User: Which surface of the target does this binder cover? The target is the Nitrosopumilus output domain-containing protein, and the binder is a nanobody. Here are the two chains, each numbered straight along its own sequence.
Target: MISDSQENIRKALISFVVERVLLDVGKLALDDVGDRLYKKYRCYFSDCYEHPEYLREILYEIFGDGYNSITAKIQKRLADLQEEKPIAGFLKVLCS
Starting binder: DVQLVESGGGSVQAGGSLRLSCAASGRSVSSFAMAWFRQAPGKEREFVVAITALTGSTSYADSVKGRFTISVDNAKDTVYLQMNSLKPEDTAVYYCAAFTLLSGSNGFSAYWGLGTQVTVSS

Folding the sequences together gives this model.
């Protein structure tokens, strides 16, 4: 049922969604998150699928109390996919 | 809507190289997560590589890491797949795909090209 192709599609979609939500906030915000992901964790946006806790921590560092608005937008864009356990797991960690 | 046209497929001996192109029209490639998939006869379509044009973040299938490289030319709205050290098991129809989110919706859309044949003989 779950294949390597499906896992890689999920990685690509998560990266895309995170990047688009952050770009809508501003190019500087997108760049700041990307830079901190790399400097702190040696990670890129494509790694956020496997490490939602890294993304959550950086969003909180940058946006403080406003990070919930960001994660809510990410959750909303992924809502049709939440029935997939890996997506639900990602969102549970990201939004906690 | 976006239309995707693949080119650059062909026949090559094992160890050779090919470069595939995917020209996008209708919408900019920066509006999508761009990807290559491939399908060998009798098998399911499988993921090869994806790139987000915004940051250049990439994700490769394990079977092609180190041999294939994806890139994007945003000015030409074209995605490339450089395929080196080709093996007979790379023989497949290669499809360009564009993924985006539906406006005002929680779902996503996938757009596909018609594919280009790659044949690697031993």
């Amino acid at each position: 049922m779950i294949s390597d192709s499906q896992e890689n599609i999920r990685k690509a979609l998560i990266s895309f969604v995170v990047e688009r939500v952050l770009l809508d906030v501003g190019k500087l915000a997108l760049d700041d998150v990307g830079d901190r992901l790399y400097k702190k964790y040696r990670c890129y946006f494509s790694d956020c699928y496997e490490h939602p806790e890294y993304l959550r921590e950086i969003l909180y560092e940058i946006f403080g109390d406003g990070y919930n608005s960001i994660t809510a937008k990410i959750q909303k864009r992924l809502a049709d996919l939440q029935e997939e356990k890996p997506i639900a797991g990602f969102l549970k960690v990201l939004c906690s | 809507d976006v239309q995707l046209v693949e080119s650059g497929g062909g026949s090559v001996q094992a160890g050779g190289s090919l470069r595939l192109s995917c020209a996008a029209s209708g919408r900019s490639v920066s509006s999508f997560a761009m990807a290559w998939f491939r399908q060998a006869p009798g098998k399911e379509r499988e993921f090869v590589v994806a790139i987000t044009a915004l940051t250049g973040s990439t994700s490769y299938a394990d079977s092609v890491k180190g041999r294939f490289t994806i890139s994007v030319d945003n000015a030409k709205d074209t995605v490339y797949l450089q395929m080196n050290s080709l093996k007979p098991e790379d023989t497949a129809v290669y499809y360009c795909a564009a993924f985006t989110l539906l406006s005002g919706s929680n779902g996503f859309s996938a757009y596909w090209g018609l594919g280009t044949q790659v044949t690697v003989s031993s």

Expert: It covers a mostly helical face. The target's Ile9, Leu13, Phe16, Val17 and Leu81 form a greasy strip, with charged Glu19, Arg20, Arg77 and Asp80 around it and a short stretch at Tyr44 to Ser46 on one side. The binder's CDR2 works around Glu19 and Ser46, while its CDR3 lies along Leu13, Val17 and Leu81. Everything here, structures and outcomes alike, is computed: I can report predicted shifts in binding, not measured ones, and whether any design really binds is unknown. Each mutant is compared with the current lead and replaces it only if predicted to bind better.

User: Start in CDR3. Will F99T let the binder engage the target more strongly?

Expert: No, much less strongly, by prediction. In the current lead, the binder's Phe99 packs against the target's Leu13. The model finds no trustworthy pose for the mutant, so threonine's own contacts can't be read. A likely reason is that threonine is smaller and more polar than phenylalanine, and so covers a greasy leucine poorly. Phe99 stays.

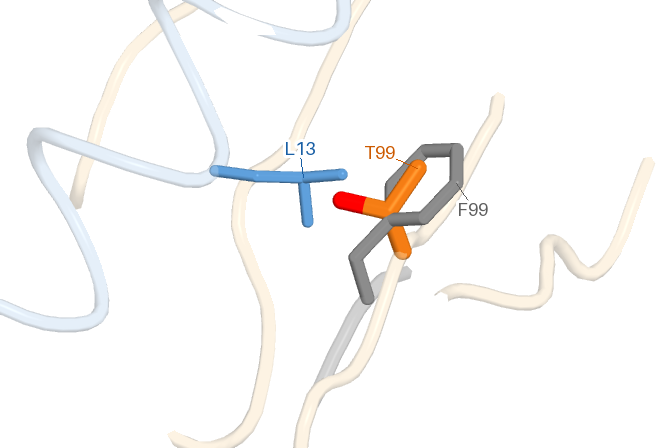
Close-up of F99T, with the old side chain in gray, the new one in orange and the target's Leu13 in blue. The close-ups each come from a single predicted structure, whose polar contacts are dashed; some don't hold up in repeat predictions, and the text doesn't count them.

User: Now CDR2. Is S57K something I'd regret ordering, binding-wise?

Expert: Probably; predicted binding gets far worse. The binder's Ser57 uses its side chain to hydrogen-bond with the target's Ser46, reaching both that residue's backbone and its side chain. With lysine the predicted pose is too uncertain to show what replaces those bonds. Lysine is much longer than serine and charged, so it may simply not fit where a small hydroxyl did. The change is dropped.

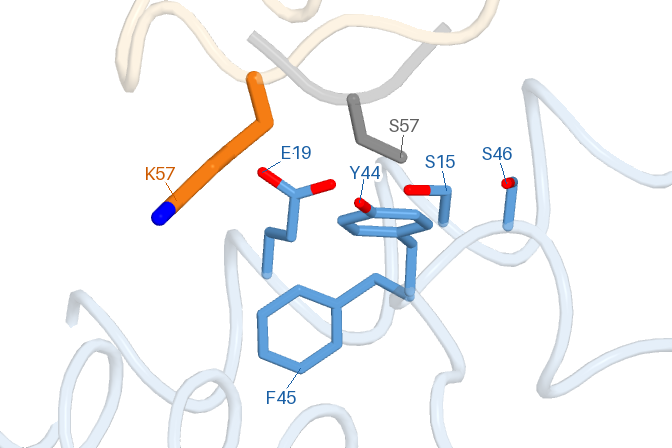
Close-up of S57K near the target's Ser15, Glu19, Tyr44, Phe45 and Ser46.

User: Next, three changes at once: S31N in CDR1, L54E in CDR2 and T100S in CDR3. What is the expected binding outcome of S31N, L54E and T100S together?

Expert: Probably strongly diminished binding. In the current lead, the binder's Leu54 packs on the target's Glu19 and Leu23, while Ser31 and Thr100 only graze Phe16. No dependable pose emerges for the triple mutant. L54E is the natural suspect, since it puts a negative charge where the neighbours are an acidic residue and a greasy one. That is an inference, because the three changes were never separated. None is kept.

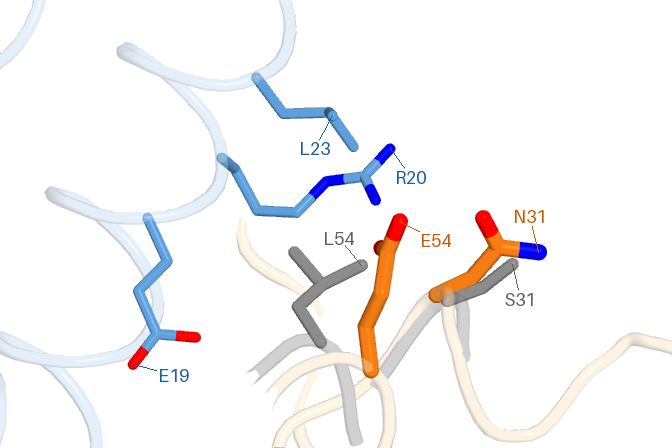
L54E and S31N laid onto the earlier design's pose, near the target's Glu19, Arg20 and Leu23.

User: Back to a single change in CDR2. Quick q: does T52S make the binder bind the target better?

Expert: No, it is predicted to bind worse. The binder's Thr52 packs on the target's Phe16 and Glu19 and also hydrogen-bonds to Glu19. Serine keeps the hydroxyl but loses a methyl group, so lost packing is a plausible cause. The mutant's pose is too unsure to confirm it. Thr52 remains in the current lead.

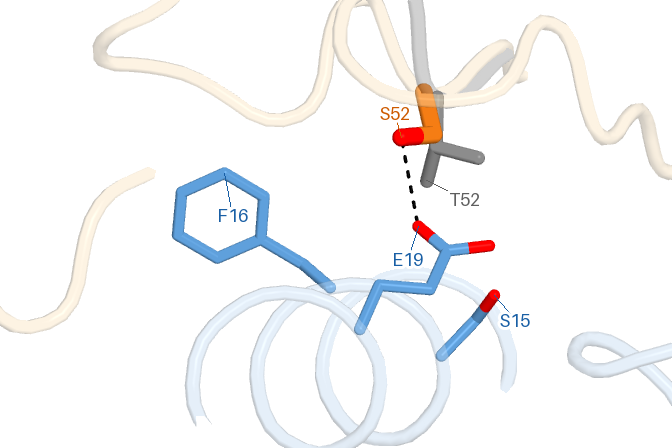
Close-up of T52S beside the target's Ser15, Phe16 and Glu19.

User: Try the opposite at that position, along with two CDR3 changes: T52I, N106S and F108I. Would that variant be a stronger or a weaker candidate for binding the target?

Expert: Weaker, it seems, and by a wide margin in the predictions. Before the changes, the binder's Thr52 holds Glu19 and packs on Phe16, Asn106 packs on the target's Ala79, and Phe108 packs on Leu13 and Leu81. Afterwards no pose can be relied on. Isoleucine has no hydroxyl to bond with Glu19, and F108I removes an aromatic ring; either could hurt, but the trial can't divide the blame. All three are set aside.

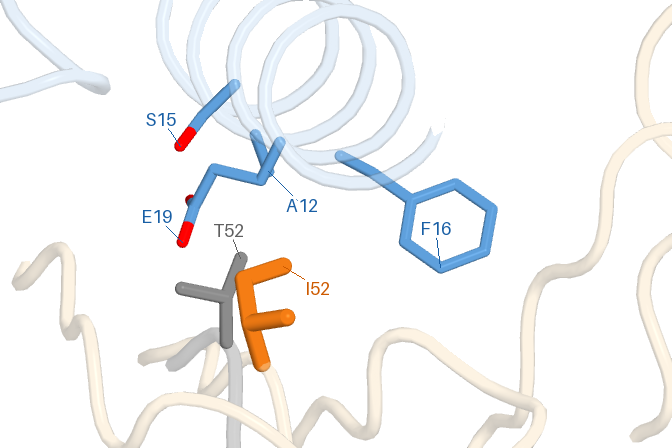
Close-up of T52I near the target's Ala12, Ser15, Phe16 and Glu19.

User: In CDR1, does the A33V variant outperform the running best at binding?

Expert: No, it is predicted to underperform. The binder's Ala33 is a small residue packed against the target's Phe16. Valine is just as greasy but bulkier, so crowding is the simplest guess. With no clear pose for the mutant, it remains a guess. Alanine is retained.

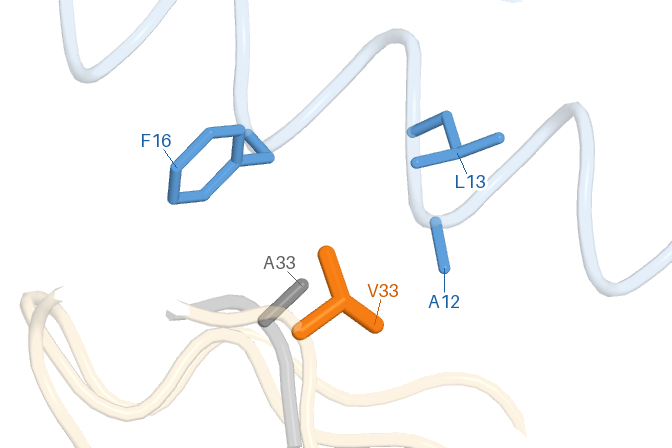
Close-up of A33V with the target's Ala12, Leu13 and Phe16.

User: Return to position 57 with something polar and uncharged. Will S57N let the binder engage the target more strongly?

Expert: No, less strongly, the model expects. The current lead still has Ser57 with its side-chain hydrogen bonds to the target's Ser46. Asparagine can form hydrogen bonds too, yet the prediction gives it no settled position. It is larger than serine, as lysine is, so size may be the shared problem. The change isn't adopted.

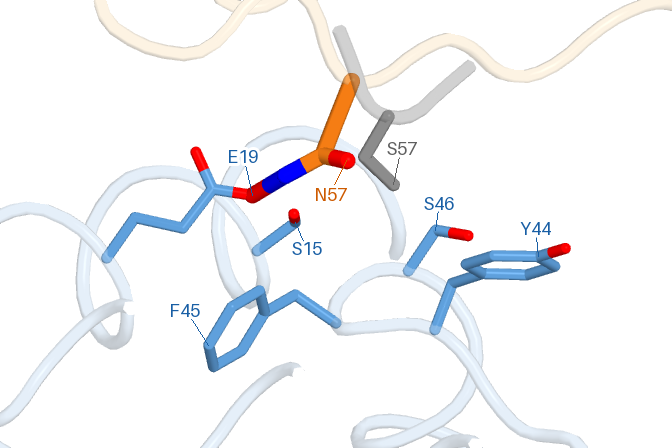
Close-up of S57N near the target's Ser15, Glu19, Tyr44, Phe45 and Ser46.

User: At the CDR3 phenylalanine, is F108Y something I'd regret ordering, binding-wise?

Expert: No, it improves predicted binding. The binder's Phe108 packs on the target's Leu13 and Leu81; Tyr108 packs on Ile9 and Leu13 instead. Elsewhere, the binder's Ser59 loses its hydrogen bond to the target's Asn8. Tyrosine keeps the aromatic ring and adds a polar hydroxyl, which may be what helps, though the contacts show no partner for that hydroxyl. F108Y is carried forward into the new current lead.

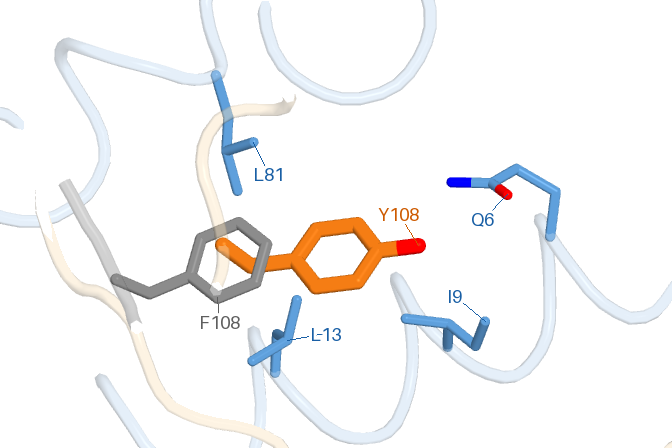
Close-up of F108Y with the target's Gln6, Ile9, Leu13 and Leu81.

User: On that new lead, what is the expected binding outcome of S57N together with Y108Q?

Expert: Probably much diminished binding. Ser57 now bonds through its side chain to the backbone of the target's Ser46, and Tyr108 packs on Ile9 and Leu13. Neither replacement can be placed with confidence. S57N was already predicted to hurt by itself in the earlier lead, and glutamine lacks the ring that covers those greasy residues. How much each contributes here is unresolved. Ser57 and Tyr108 both stay.

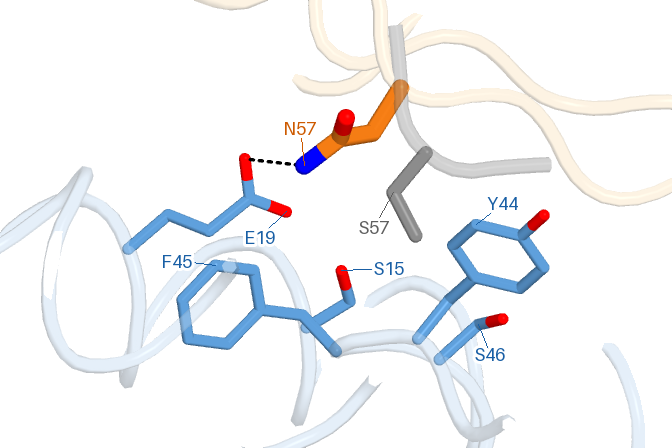
Close-up of S57N, from the double mutant, near the target's Ser15, Glu19, Tyr44, Phe45 and Ser46.

User: Another CDR3 position. Quick q: does L101W make the binder bind the target better?

Expert: No, the prediction is that it binds worse, even though it touches more. The binder's Leu101 packs on the target's Leu13, Val17 and Leu81. Trp101 keeps all three and adds Phe16, Arg77 and Leu78. The contacts therefore don't explain the loss; one possibility is that so large a side chain costs more to accommodate than it gives back. Leu101 stays for now.

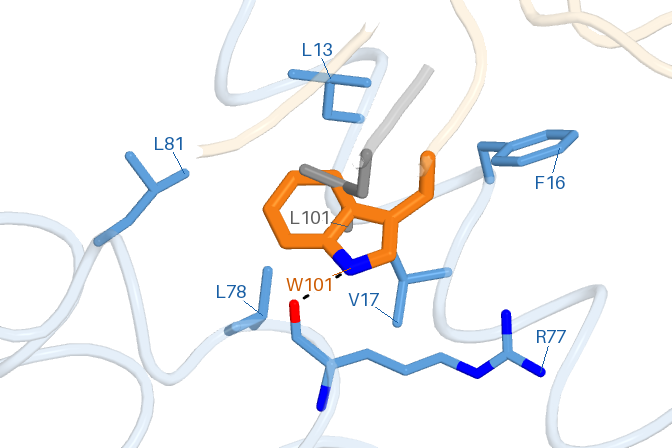
Close-up of L101W with the target's Leu13, Phe16, Val17, Arg77, Leu78 and Leu81.

User: Would the S57D variant be a stronger or a weaker candidate for binding the target?

Expert: Weaker, it seems; the predicted drop is large. In the current lead, Ser57's side chain bonds to the backbone of the target's Ser46. Aspartate has no reliable predicted placement. It is bulkier than serine, like asparagine and lysine, and it also brings a charge. Serine is kept once more.

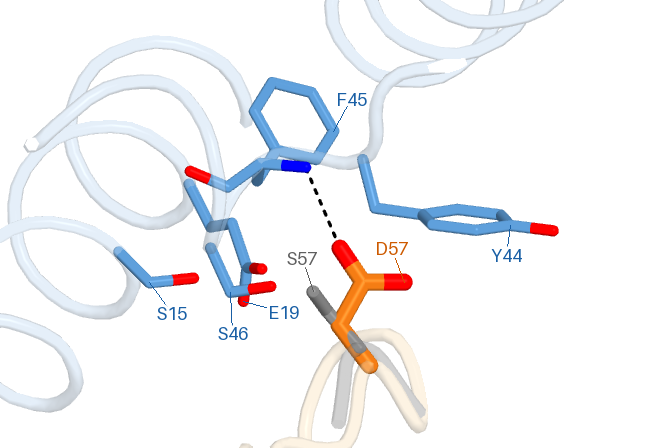
Close-up of S57D near the target's Ser15, Glu19, Tyr44, Phe45 and Ser46.

User: Now a pair, S31D in CDR1 and L102S in CDR3. Does the S31D and L102S variant outperform the running best at binding?

Expert: Yes, it is predicted to outperform. The direct contacts hardly say why: residue 31 only skims the target's Phe16 before and after, and residue 102 has no lasting contact either way. Around them, the binder's Phe37 gains packing on Ser5 and Phe99 gains packing on Leu13, while Phe47 gives up a backbone hydrogen bond to Ser5. An acidic residue not far from the target's Arg20 might help through charge, but the two changes weren't tested apart. Both go into the current lead.

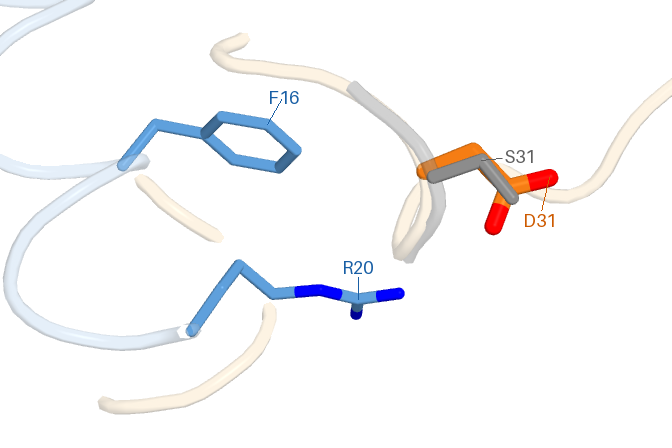
Close-up of S31D, from the double mutant, with the target's Phe16 and Arg20.

User: Next door in CDR1, will F32L let the binder engage the target more strongly?

Expert: No, less strongly, according to the prediction. Both Phe32 and Leu32 make only light contact with the target's Phe16. The mutant does gain a salt bridge from the binder's Asp31 to the target's Arg20, but the binder's Ala33 no longer packs on Ala12, nor Phe99 on Leu13. Losing the aromatic ring may unsettle the neighbouring packing, and the salt bridge evidently doesn't make up for it. Phe32 is kept.

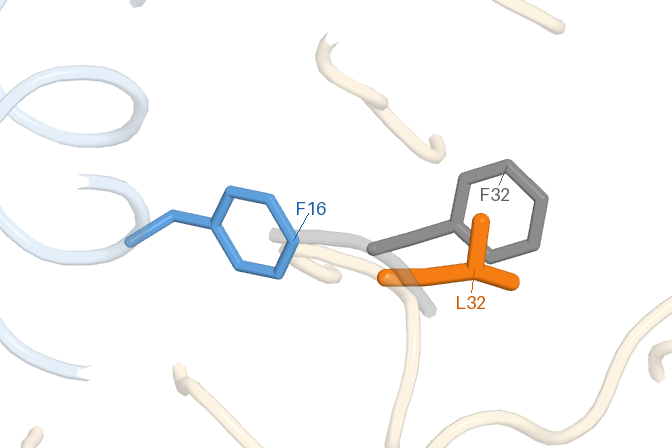
Close-up of F32L beside the target's Phe16.

User: Two CDR3 changes together, then. Is F99S with G104M something I'd regret ordering, binding-wise?

Expert: Probably; predicted binding gets far worse. The binder's Phe99 packs on the target's Ile9 and Leu13 in the current lead, and Gly104 lightly touches Asp80. The mutant has no pose worth interpreting. Serine, small and polar, probably leaves the greasy pair uncovered, which agrees with the earlier result for F99T alone. Any part played by G104M is unknown. Neither change is taken up.

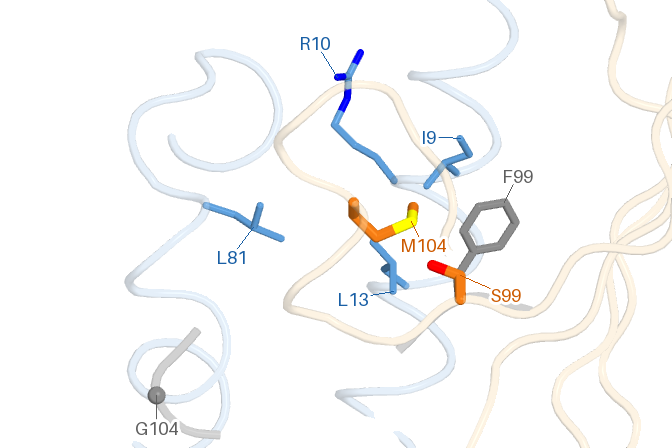
G104M and F99S laid onto the earlier design's pose, near the target's Ile9, Arg10, Leu13 and Leu81.

User: Position 101 again: what is the expected binding outcome of L101P?

Expert: Probably improved binding. Leu101 packs on the target's Leu13, Val17, Arg77 and Leu81; Pro101 packs on Leu13, Phe16 and Val17. The binder's Thr55 also gains a backbone hydrogen bond to Glu19, while Leu54 stops packing on Leu30. Proline is compact and rigid, so it may hold the loop ready while still covering the greasy strip. That would also fit the poor showing of bulky tryptophan. L101P joins the current lead.

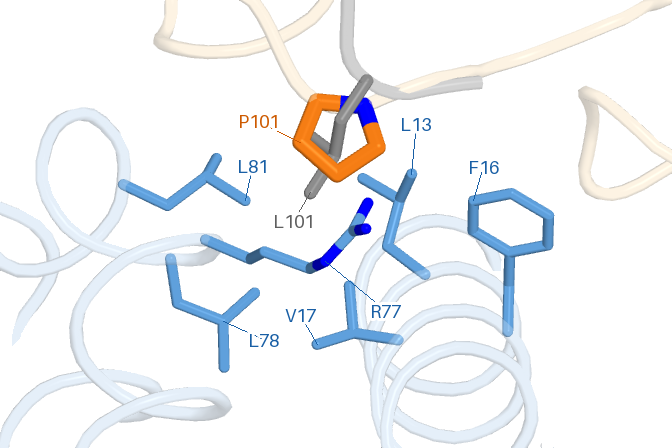
Close-up of L101P with the target's Leu13, Phe16, Val17, Arg77, Leu78 and Leu81.

User: At the edge of CDR2, quick q: does T58R make the binder bind the target better?

Expert: No, predicted binding stays about the same. Residue 58 hydrogen-bonds to the target's Ser46 through its backbone, both as threonine and as arginine. Because the side chain isn't making that bond, swapping it plausibly matters little. The current lead keeps Thr58.

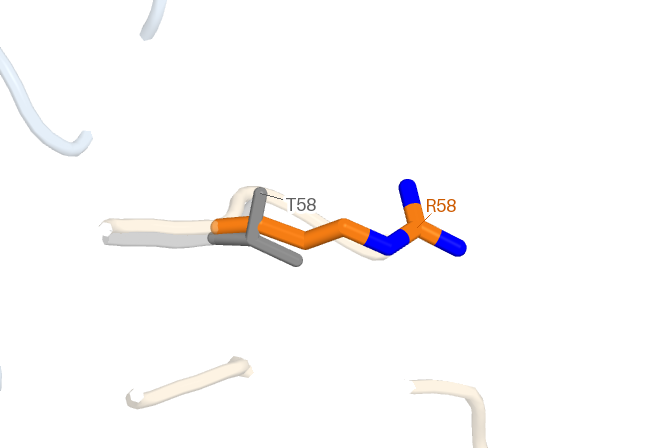
Close-up of T58R, where no target residue is close enough to be drawn.

User: A triple this time: S30I in CDR1, L54I in CDR2 and S103R in CDR3. Would that variant be a stronger or a weaker candidate for binding the target?

Expert: Stronger, it seems, with a large predicted gain. The binder's Ser30 gives up a backbone hydrogen bond to the target's Arg20, and Ile30 merely brushes Phe16 and Arg20. Ile54 keeps Leu54's packing on Glu19, Arg20 and Leu23 and adds Phe16. Arg103 lightly meets Ala79 and Asp80, where its positive charge may suit the aspartate. Nearby, Gly104 gains a backbone hydrogen bond to Asp80 and Tyr108 gains packing on Leu81. No single change can claim the credit. All three enter the current lead.

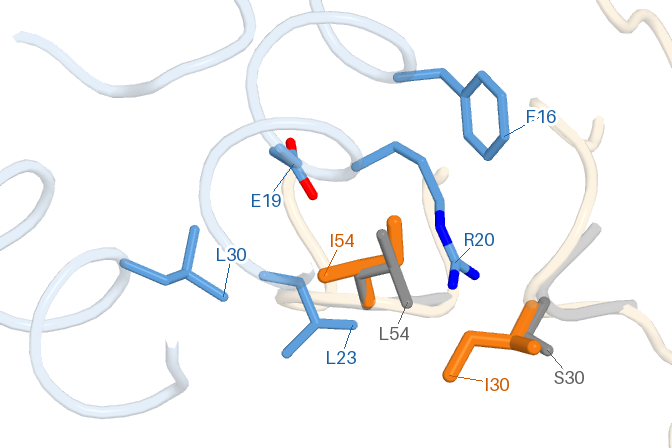
Close-up of L54I and S30I with the target's Phe16, Glu19, Arg20, Leu23 and Leu30.

User: And with a greasy residue at position 58, does the T58I variant outperform the running best at binding?

Expert: No, they are predicted to perform alike. The backbone hydrogen bond from residue 58 to the target's Ser46 survives again. Arginine and isoleucine are very different side chains, yet neither moves the prediction much, which supports the idea that the backbone does the work here. Thr58 stays.

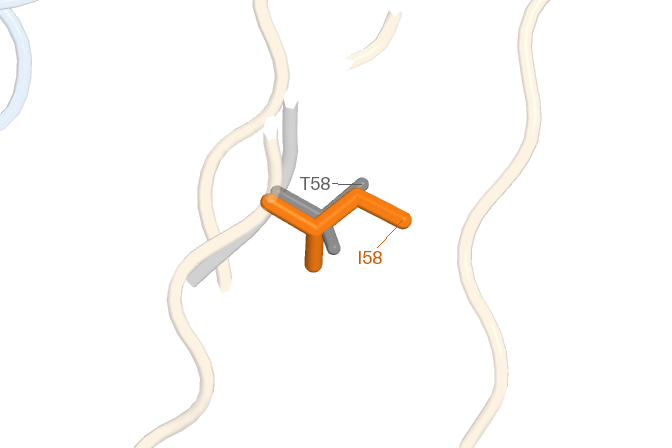
Close-up of T58I, where no target residue is close enough to be drawn.

User: So which design is the overall best, and what does it carry?

Expert: It is the S30I, L54I and S103R mutant, built on the earlier gains F108Y, S31D, L102S and L101P. It is predicted to bind far better than the starting binder.
Best design: DVQLVESGGGSVQAGGSLRLSCAASGRSVIDFAMAWFRQAPGKEREFVVAITAITGSTSYADSVKGRFTISVDNAKDTVYLQMNSLKPEDTAVYYCAAFTPSRGSNGYSAYWGLGTQVTVSS

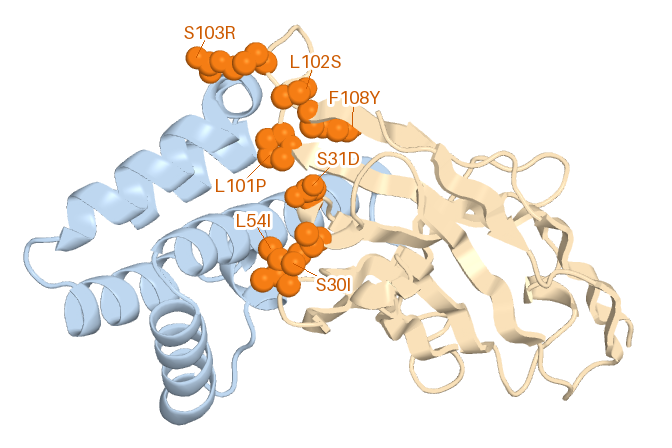
The whole final complex, with the target in pale blue, the binder in pale orange and the side chains that differ from the start as orange spheres.

User: What does this target want from a binder, then?

Expert: The predictions favor greasy, well-shaped cover over the target's Ile9, Leu13, Phe16 and Val17, with small polar groups beside it.

In CDR3, keep phenylalanine at 99: threonine alone is predicted to be very costly, and serine also fails, though alongside G104M. Position 108 favors an aromatic, tyrosine over phenylalanine; isoleucine and glutamine appear only in losing combinations. At 101, compact proline is favored over leucine, and tryptophan does worse than leucine despite touching more, so extra contacts alone are a poor guide.

In CDR2, Ser57 wants to stay small: asparagine, aspartate and lysine are all predicted to hurt. Thr52 seems to need both its hydroxyl and its methyl, since serine loses ground and isoleucine sits in a failed triple. Thr55 bonds and packs with Glu19 in the best design, but no replacement was tried. Position 54 suits a greasy residue; isoleucine came in with a winning group and glutamate with a losing one, so both verdicts are provisional. Position 58 tolerates varied side chains.

In CDR1, the predictions favor alanine over valine at 33 and phenylalanine over leucine at 32. Ile30, Asp31, Ser102 and Arg103 all belong to the best design, but each arrived in company, so their separate worth is open.

What to avoid, then, is bulk at 33 and 57, small polar residues at 99, and, more tentatively, a negative charge at 54 next to the target's Glu19.